# A helical minibinder against a gluconate 2-dehydrogenase subunit 3 family protein

A surface that mixes hydrocarbon with charge poses an awkward chemical problem. A binder has to cover the nonpolar side chains without stripping water from neighbouring acids, amines and amides, unless it can offer them partners of its own. The site here, on a gluconate 2-dehydrogenase subunit 3 family protein from Xanthomonadaceae, was a largely helical surface of this kind, and a 69-residue minibinder lay against it with two helices. All structures and binding effects described here were computed, and would need experiments to confirm them.

Target sequence: MESIVANLNKSFGDLPASPPMSLRGGNSLDDYQAAPAFDPELDRITPEYLETYFWGISYLDTQSWRFYLPHLLGYALKNTANPHSNATDSFLSSLRPPDRDPPRFGSLTVAEEQVVVAVLDKLAFSDQSVWQESAQVALEEYWAPGATYR

Starting binder sequence: MSKKELKKKNKRQAAILRRSIAILEAMIERMERELGSVSGEELAHALAVLAFFQEVLGDVEKKLAKVQQ

Folding the sequences together gives this model.
Amino acid sequence: MESIVANLNKSFGDLPASPPMSLRGGNSLDDYQAAPAFDPELDRITPEYLETYFWGISYLDTQSWRFYLPHLLGYALKNTANPHSNATDSFLSSLRPPDRDPPRFGSLTVAEEQVVVAVLDKLAFSDQSVWQESAQVALEEYWAPGATYR
Amino acid sequence: MSKKELKKKNKRQAAILRRSIAILEAMIERMERELGSVSGEELAHALAVLAFFQEVLGDVEKKLAKVQQ
């Protein structure tokens, strides 16, 4: 499989070439600093970038969150067996309700939501996954049919 | 964890797993029907996503079997 991120991007329509707020910018807000403008060199998405700036996830507006979502899903899959990924941990925690206003989860189409659910199923139920509990909580609370807080 | 608590946990997990299987099967069936309408690079991507969903379905089915023992 060439790139999980590239394949997942086809499932997410209307993604811009760059986000209104970069993850680095969200991380700056978490540090009580102004969010810098997107910079294609400084905001290149790498494992190091995600692990440096994961605090920024909670500060993204909906469009920026949608931009990063396939990258974070793909990164979580790459770290299925890695308990030391802070970005994966923070990302899975961010999939717990409540949704935002304007919505993040509610902004997804059915097809997009189904991709998120499939990734969560993989992390929740694969034998090699170290994220089983975190992913099952998200499924139970919001993403699975009949979820408690949806 | 008591036997009663474990039984409740397994019942809750089984319910989630059955719903996940139903969704995955529906998605896979729809994607298989749509393969004939795509070609080239788009077909390669569709096949990759389909393979991923099939892998996930296998994992979920295996887990359900364990939970129901």

Each step applied one or two edits to the running best, which at the outset was the starting binder.

## The two helices across the target's F125 and K122

Step 1 was L17W, in the binder's first helix, where the leucine had rested against the target's F125. The variant's predicted affinity was far lower than that of the running best. It could not be placed reliably on the target, so there were no new contacts to inspect. The indole may simply have been too large for the space beside F125.

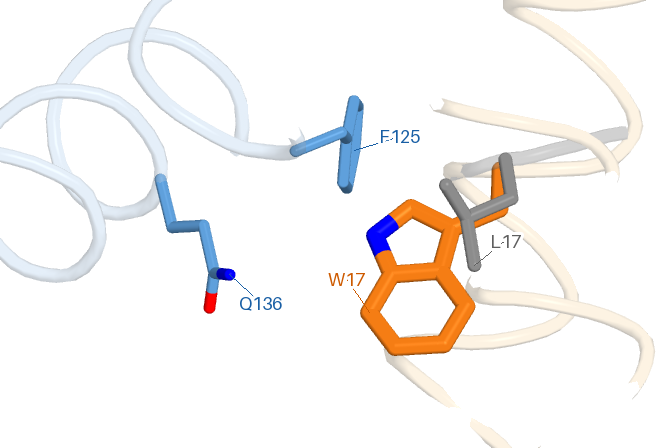
The binder's L17W edit, with the old side chain in gray, the new one in orange, and target residues F125 and Q136 in blue. Dashes in these pictures mark polar contacts in a single prediction; the text counts only contacts that most of the models share.

Step 2, E55N/V56D, changed two neighbours in the second helix. E55 had formed a salt bridge with the target's K122, and V56 had lain against the target's D121 and K122. With these edits, affinity was expected to fall steeply, and no dependable complex emerged. A carboxylate pushed up against D121 would plausibly be repelled and poorly solvated, though its effect could not be separated from the loss of charge at binder position 55.

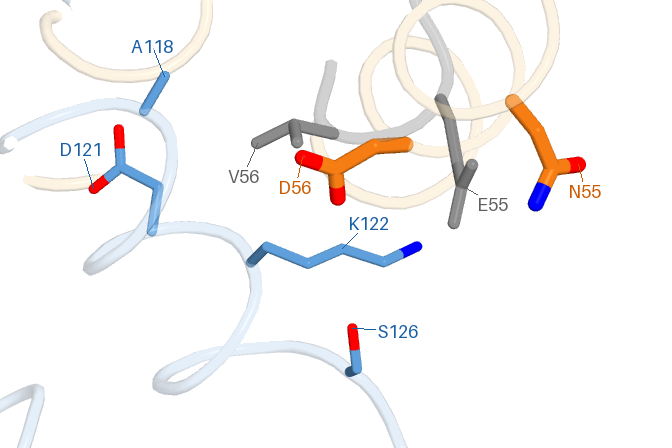
The E55N/V56D edits beside target residues A118, D121, K122 and S126.

Step 3 was R12L/F52D. The binder's R12 had paired with the target's E140, while F52 sat among the target's L77, A118, V119 and K122. Together the edits yielded a much looser binder in the prediction, with no settled orientation. Putting a charge into that mostly nonpolar patch looked costly, but a salt bridge was removed at the same time.

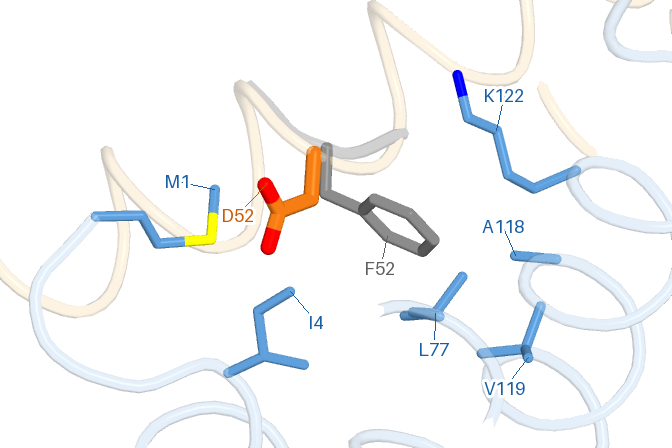
F52D laid onto the earlier design's pose, among target residues I4, L77, A118, V119 and K122.

Step 4, A48L/V56L, enlarged two side chains on the second helix. A48 had only grazed the target's N7, and V56 touched the target's D121 and K122. With both leucines in place, modelled binding was greatly reduced and the binder's position became uncertain. The added bulk may have held the helix off the surface, through either edit or the two together.

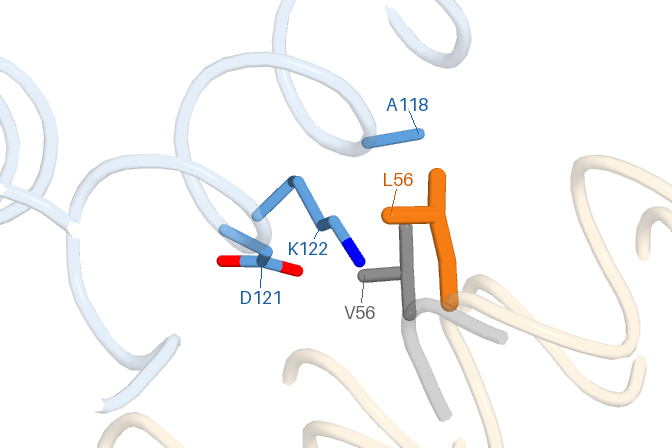
V56L against target residues A118, D121 and K122.

Step 5, R12Y/D59W, exchanged two charges for aromatic rings. R12 had bridged to the target's E140, and D59 had bridged to the target's K122 while touching its loop residue S126. Computed affinity came out far below that of the running best, without a trustworthy arrangement of the chains. Neither ring could replace an ion pair, which offered a likely explanation.

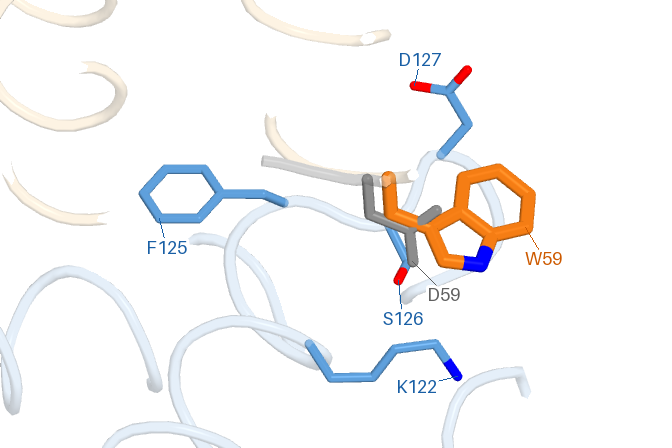
D59W near target residues K122, F125, S126 and D127.

Step 6 was I16P/D59S. The binder's I16 had leaned on the target's F125 and E140, and D59 was again the partner of the target's K122. Affinity was predicted to drop sharply, and the complex was left undefined. Proline lacks the backbone NH that a helix needs and may have distorted the first helix, while serine gave up a charge on the second.

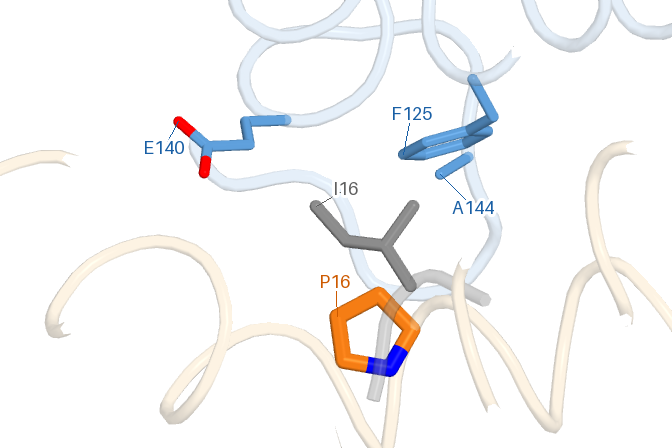
I16P superimposed on the earlier design's pose, with target residues F125, E140 and A144.

## Along the second helix

Step 7 combined H45E with D59S. H45 had hydrogen-bonded to the target's N7 and lain against its N7 and K10, well along the helix from the D59 salt bridge. The pair gave a far weaker predicted binder that found no clear seat on the target. Losing the aspartate was a suspect shared with the previous two steps, although it was never tested alone.

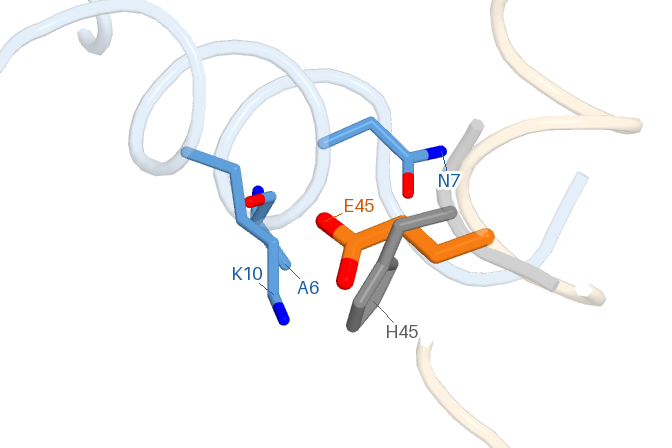
H45E laid onto the earlier design's pose, beside target residues A6, N7 and K10.

Step 8 was F53A/D59N. F53 had covered the target's A118, and D59 had met the target's K122 and S126. With these edits applied, computed binding was much diminished, and no contacts could be assigned with confidence. Asparagine keeps roughly the shape of aspartate without its charge, so the cost could have come from the missing ion pair, the missing ring, or both.

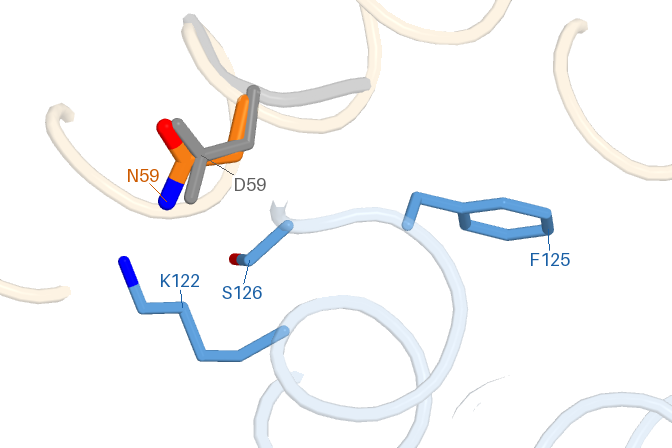
D59N overlaid on the earlier design's pose, with target residues K122, F125 and S126.

Step 9, F52V/K62R, kept the chemical class of both residues. F52 had occupied the patch around the target's L77 and V119, and K62 had paired with the target's D127. Predicted affinity was far lower than for the running best, and the binding mode was unresolved. Since arginine can in principle keep a salt bridge, the short reach of valine seemed the likelier cause.

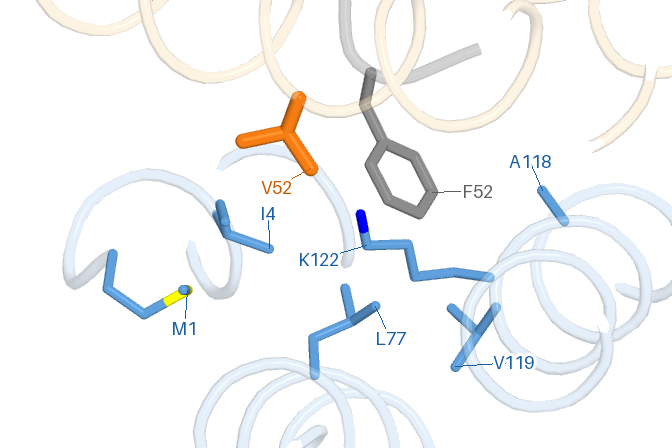
F52V among target residues M1, I4, L77, A118, V119 and K122.

Step 10 was K63F, near the end of the second helix, where the lysine had lain against the target's F125. Affinity was predicted to increase greatly, and the variant became the running best. The phenylalanine touched the same target residue, so the gain probably lay in the quality of that contact. A ring offers F125 a broad nonpolar surface, with less flexibility to lose and no charge to keep solvated.

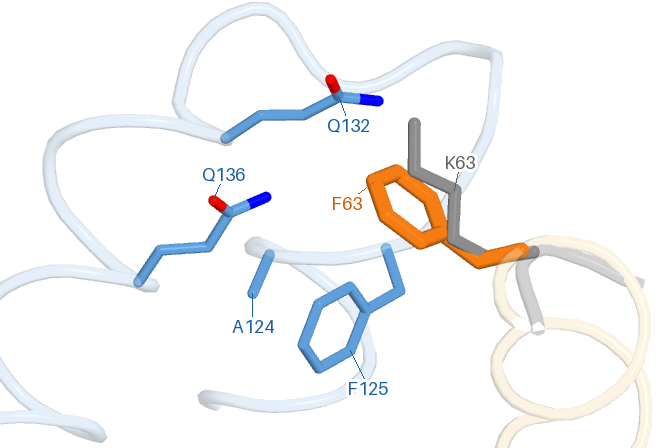
K63F beside target residues A124, F125, Q132 and Q136.

Step 11 added E55Y/K66E to the binder carrying F63. E55 had formed a salt bridge with the target's K122, and K66 another with the target's D127. The result was a much looser binder in the model, lacking a reliable placement. Both ion pairs were forfeited, and the new glutamate may also have repelled D127.

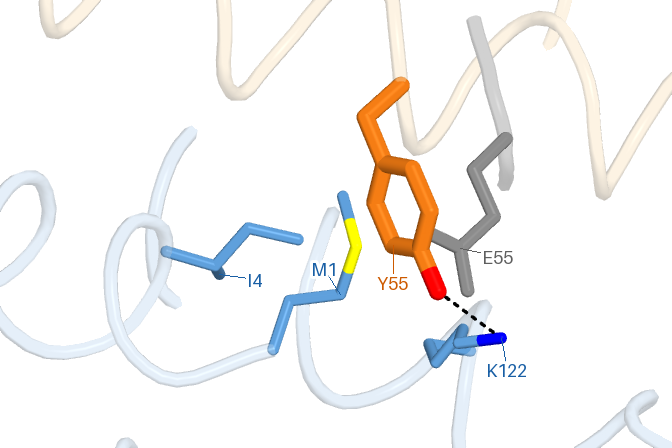
E55Y with target residues M1, I4 and K122.

## The first helix, from the target's E140 to its Q114

Step 12 was I16L/M27D. In the running best, I16 touched the target's E140 and M27 lay against the target's Q114. With the pair applied, predicted binding was enhanced, and both edits were carried forward. L16 reached the target's F125, Q136 and E140, while D27 kept the contact with Q114 and added a hydrogen bond to it. Elsewhere, the binder's F53 met Q114 and its V60 left the target's D121. Leucine's different branching and greater liking for helices may have helped, as may the new hydrogen bond.

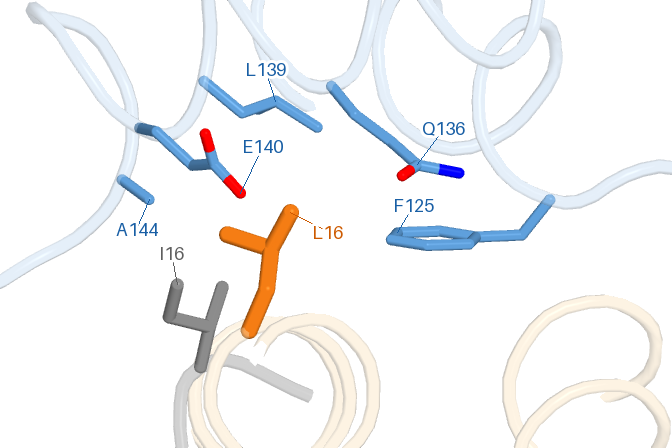
I16L among target residues F125, Q136, L139, E140 and A144.

Step 13, L17A/R30Q, shortened two side chains. L17 had contacted the target's F125, and R30 had hydrogen-bonded to the target's Q114. Computed affinity was higher, making this the new running best. Both new residues kept those same contacts, and the binder's L24 now touched the target's D121. Smaller side chains perhaps let the helix settle closer, which would fit the outcome with tryptophan at position 17, but neither edit was isolated.

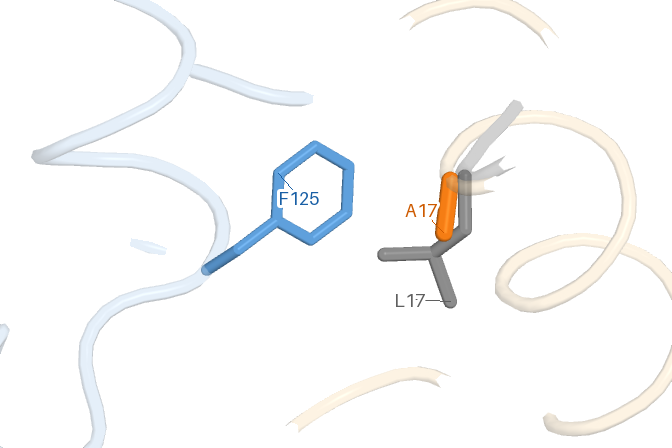
L17A next to the target's F125.

## Rim and centre of the interface

Step 14 was E55K/F63Y. E55 had paired with the target's K122, and F63 had rested on the target's F125. Affinity was expected to stay about where it was, so the running best was retained. K55 made no lasting contact, whereas Y63 stayed on F125 and hydrogen-bonded to the target's Q136. The binder's K9 gained a salt bridge to the target's E133 and its D59 a hydrogen bond to the target's S126, while its Q13 and H45 lost some packing. Either gains and losses cancelled, or the bridge from position 55 mattered little.

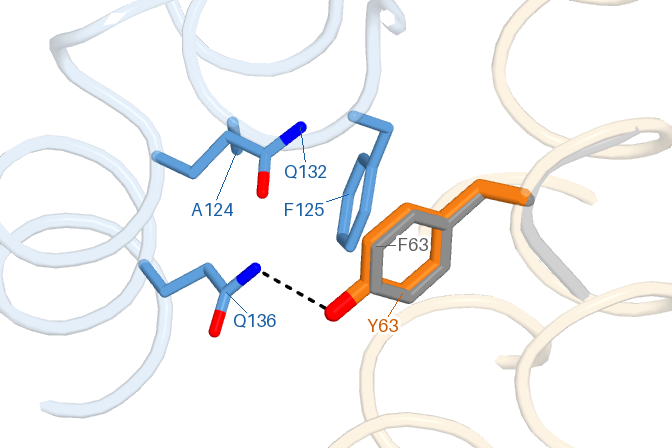
F63Y beside target residues A124, F125, Q132 and Q136.

Step 15 was H45S alone. The histidine had lain across the target's N7, K10 and S11, with hydrogen bonds to S11 and the backbone of N7. The edit yielded a binder predicted to be roughly equivalent to the running best, and was not kept. Serine made only a hydrogen bond to N7, suggesting that the histidine's wider contacts added little net benefit.

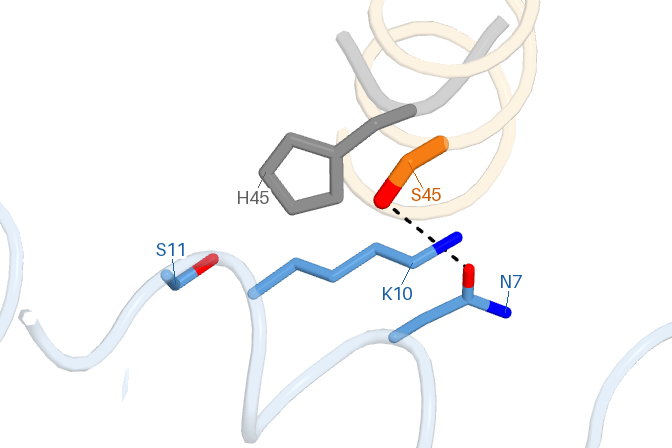
H45S facing target residues N7, K10 and S11.

Step 16, V56L/V60A, moved bulk between successive helical turns. V56 had touched the target's D121 and K122, and V60 the target's F125. Modelled binding was essentially maintained, and the running best stood. L56 extended its contacts to the target's A118, and A60 still reached F125. Other contacts shifted, with the binder's S20 meeting F125 and its R19, L24 and D27 losing packing. Leucine could therefore fit at position 56, which cast suspicion on A48L in step 4, although the smaller residue at 60 or the intervening edits might have made room.

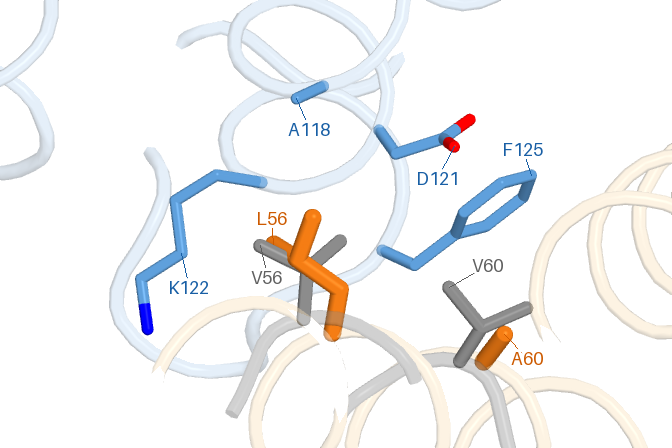
V56L/V60A against target residues A118, D121, K122 and F125.

Step 17 was F52Q/F53D. By now F52 contacted the target's I4, L77, A118 and V119, and F53 the target's Q114 and A118. Predicted affinity was far below that of the running best. Q52 held no persistent contact and D53 only brushed A118, while the binder's L24, Q30 and H45 each lost an interaction as well. Polar side chains apparently could not cover this hydrophobic patch, and the disturbance seemed to spread to both helices.

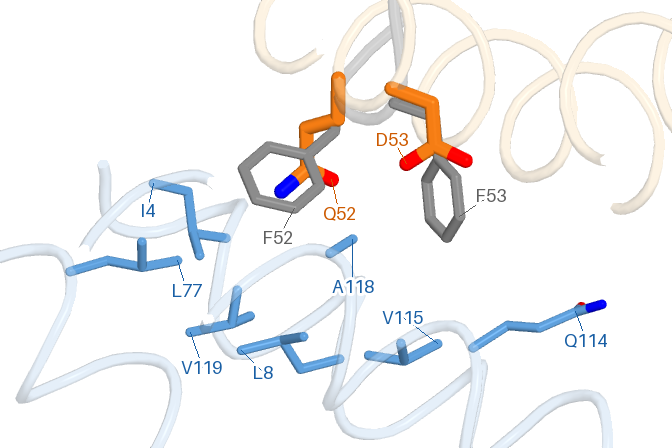
F52Q/F53D with target residues I4, L8, L77, Q114, V115, A118 and V119.

Step 18 was A44E/H45D. A44 had made glancing contact with the target's N7, and H45 had spanned the target's N7, K10 and S11. Affinity was predicted to hold roughly steady, and the edits were not carried forward. E44 found no stable partner, D45 formed a salt bridge with K10, and the binder's A48 came away from N7. The ion pair may have offset the lost contacts. Tolerance of an acid here also hinted that D59S had been the costlier edit in step 7.

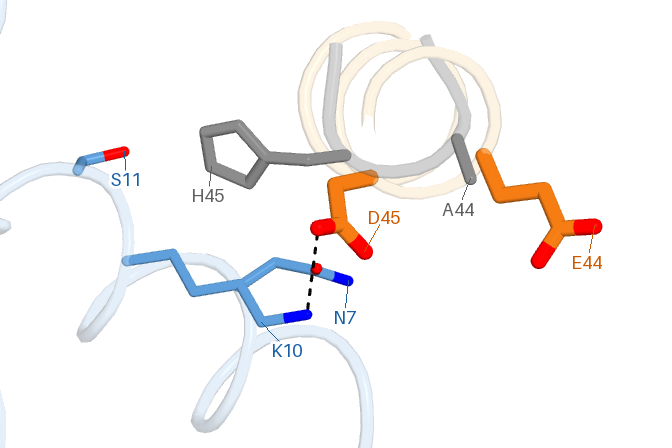
A44E/H45D near target residues N7, K10 and S11.

Step 19 was L24I, on the first helix, where the leucine had touched the target's D121. It produced a binder computed to be about as tight as the running best, which stayed unchanged. Isoleucine made the same contact, so the position seemed indifferent to where the side chain branched.

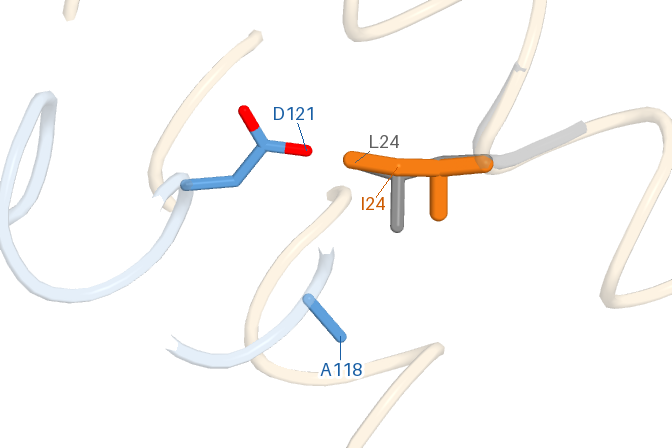
L24I beside target residues A118 and D121.

## The whole interface

The best design overall came from step 13. It carried I16L/L17A/M27D/R30Q/K63F and was predicted to bind far better than the start, through a confidently modelled interface.

Final binder sequence: MSKKELKKKNKRQAALARRSIAILEADIEQMERELGSVSGEELAHALAVLAFFQEVLGDVEKFLAKVQQ

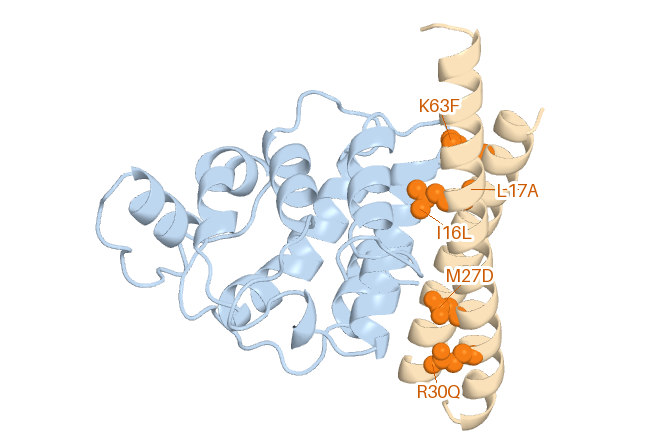
The final complex, with the target in pale blue, the binder in pale orange, and side chains that differ from the start as orange spheres.

The predictions favored a binder that covered two nonpolar areas. At the target's I4, L77, A118 and V119, they preferred phenylalanines at binder positions 52 and 53. Every variant with a smaller or polar residue at either position fared far worse, though each carried two edits. Around the target's F125, they favored an aromatic ring at binder position 63, the only gain traced to a single edit, accompanied by leucine at 16, alanine at 17 and a small aliphatic residue at 60. Between the two areas, position 56 accepted valine, or leucine when paired with alanine at 60.

Around that core, the favored designs matched the target's charges: binder R12 with target E140, binder D59 with target K122, and binder K62 and K66 with target D127. They also offered hydrogen bonds to the target's Q114 from D27 and Q30. Support for these came only from paired edits, most consistently for D59. Binder position 45 tolerated serine or aspartate, 24 tolerated isoleucine, and 55 tolerated lysine alongside Y63.

The predictions argued against tryptophan at 17 and against uncovering the patch beneath 52 and 53. Less certainly, they also disfavored proline at 16, extra bulk at 48, loss of the acid at 59, and new acids at 56 or 66, where they would face the target's own aspartates.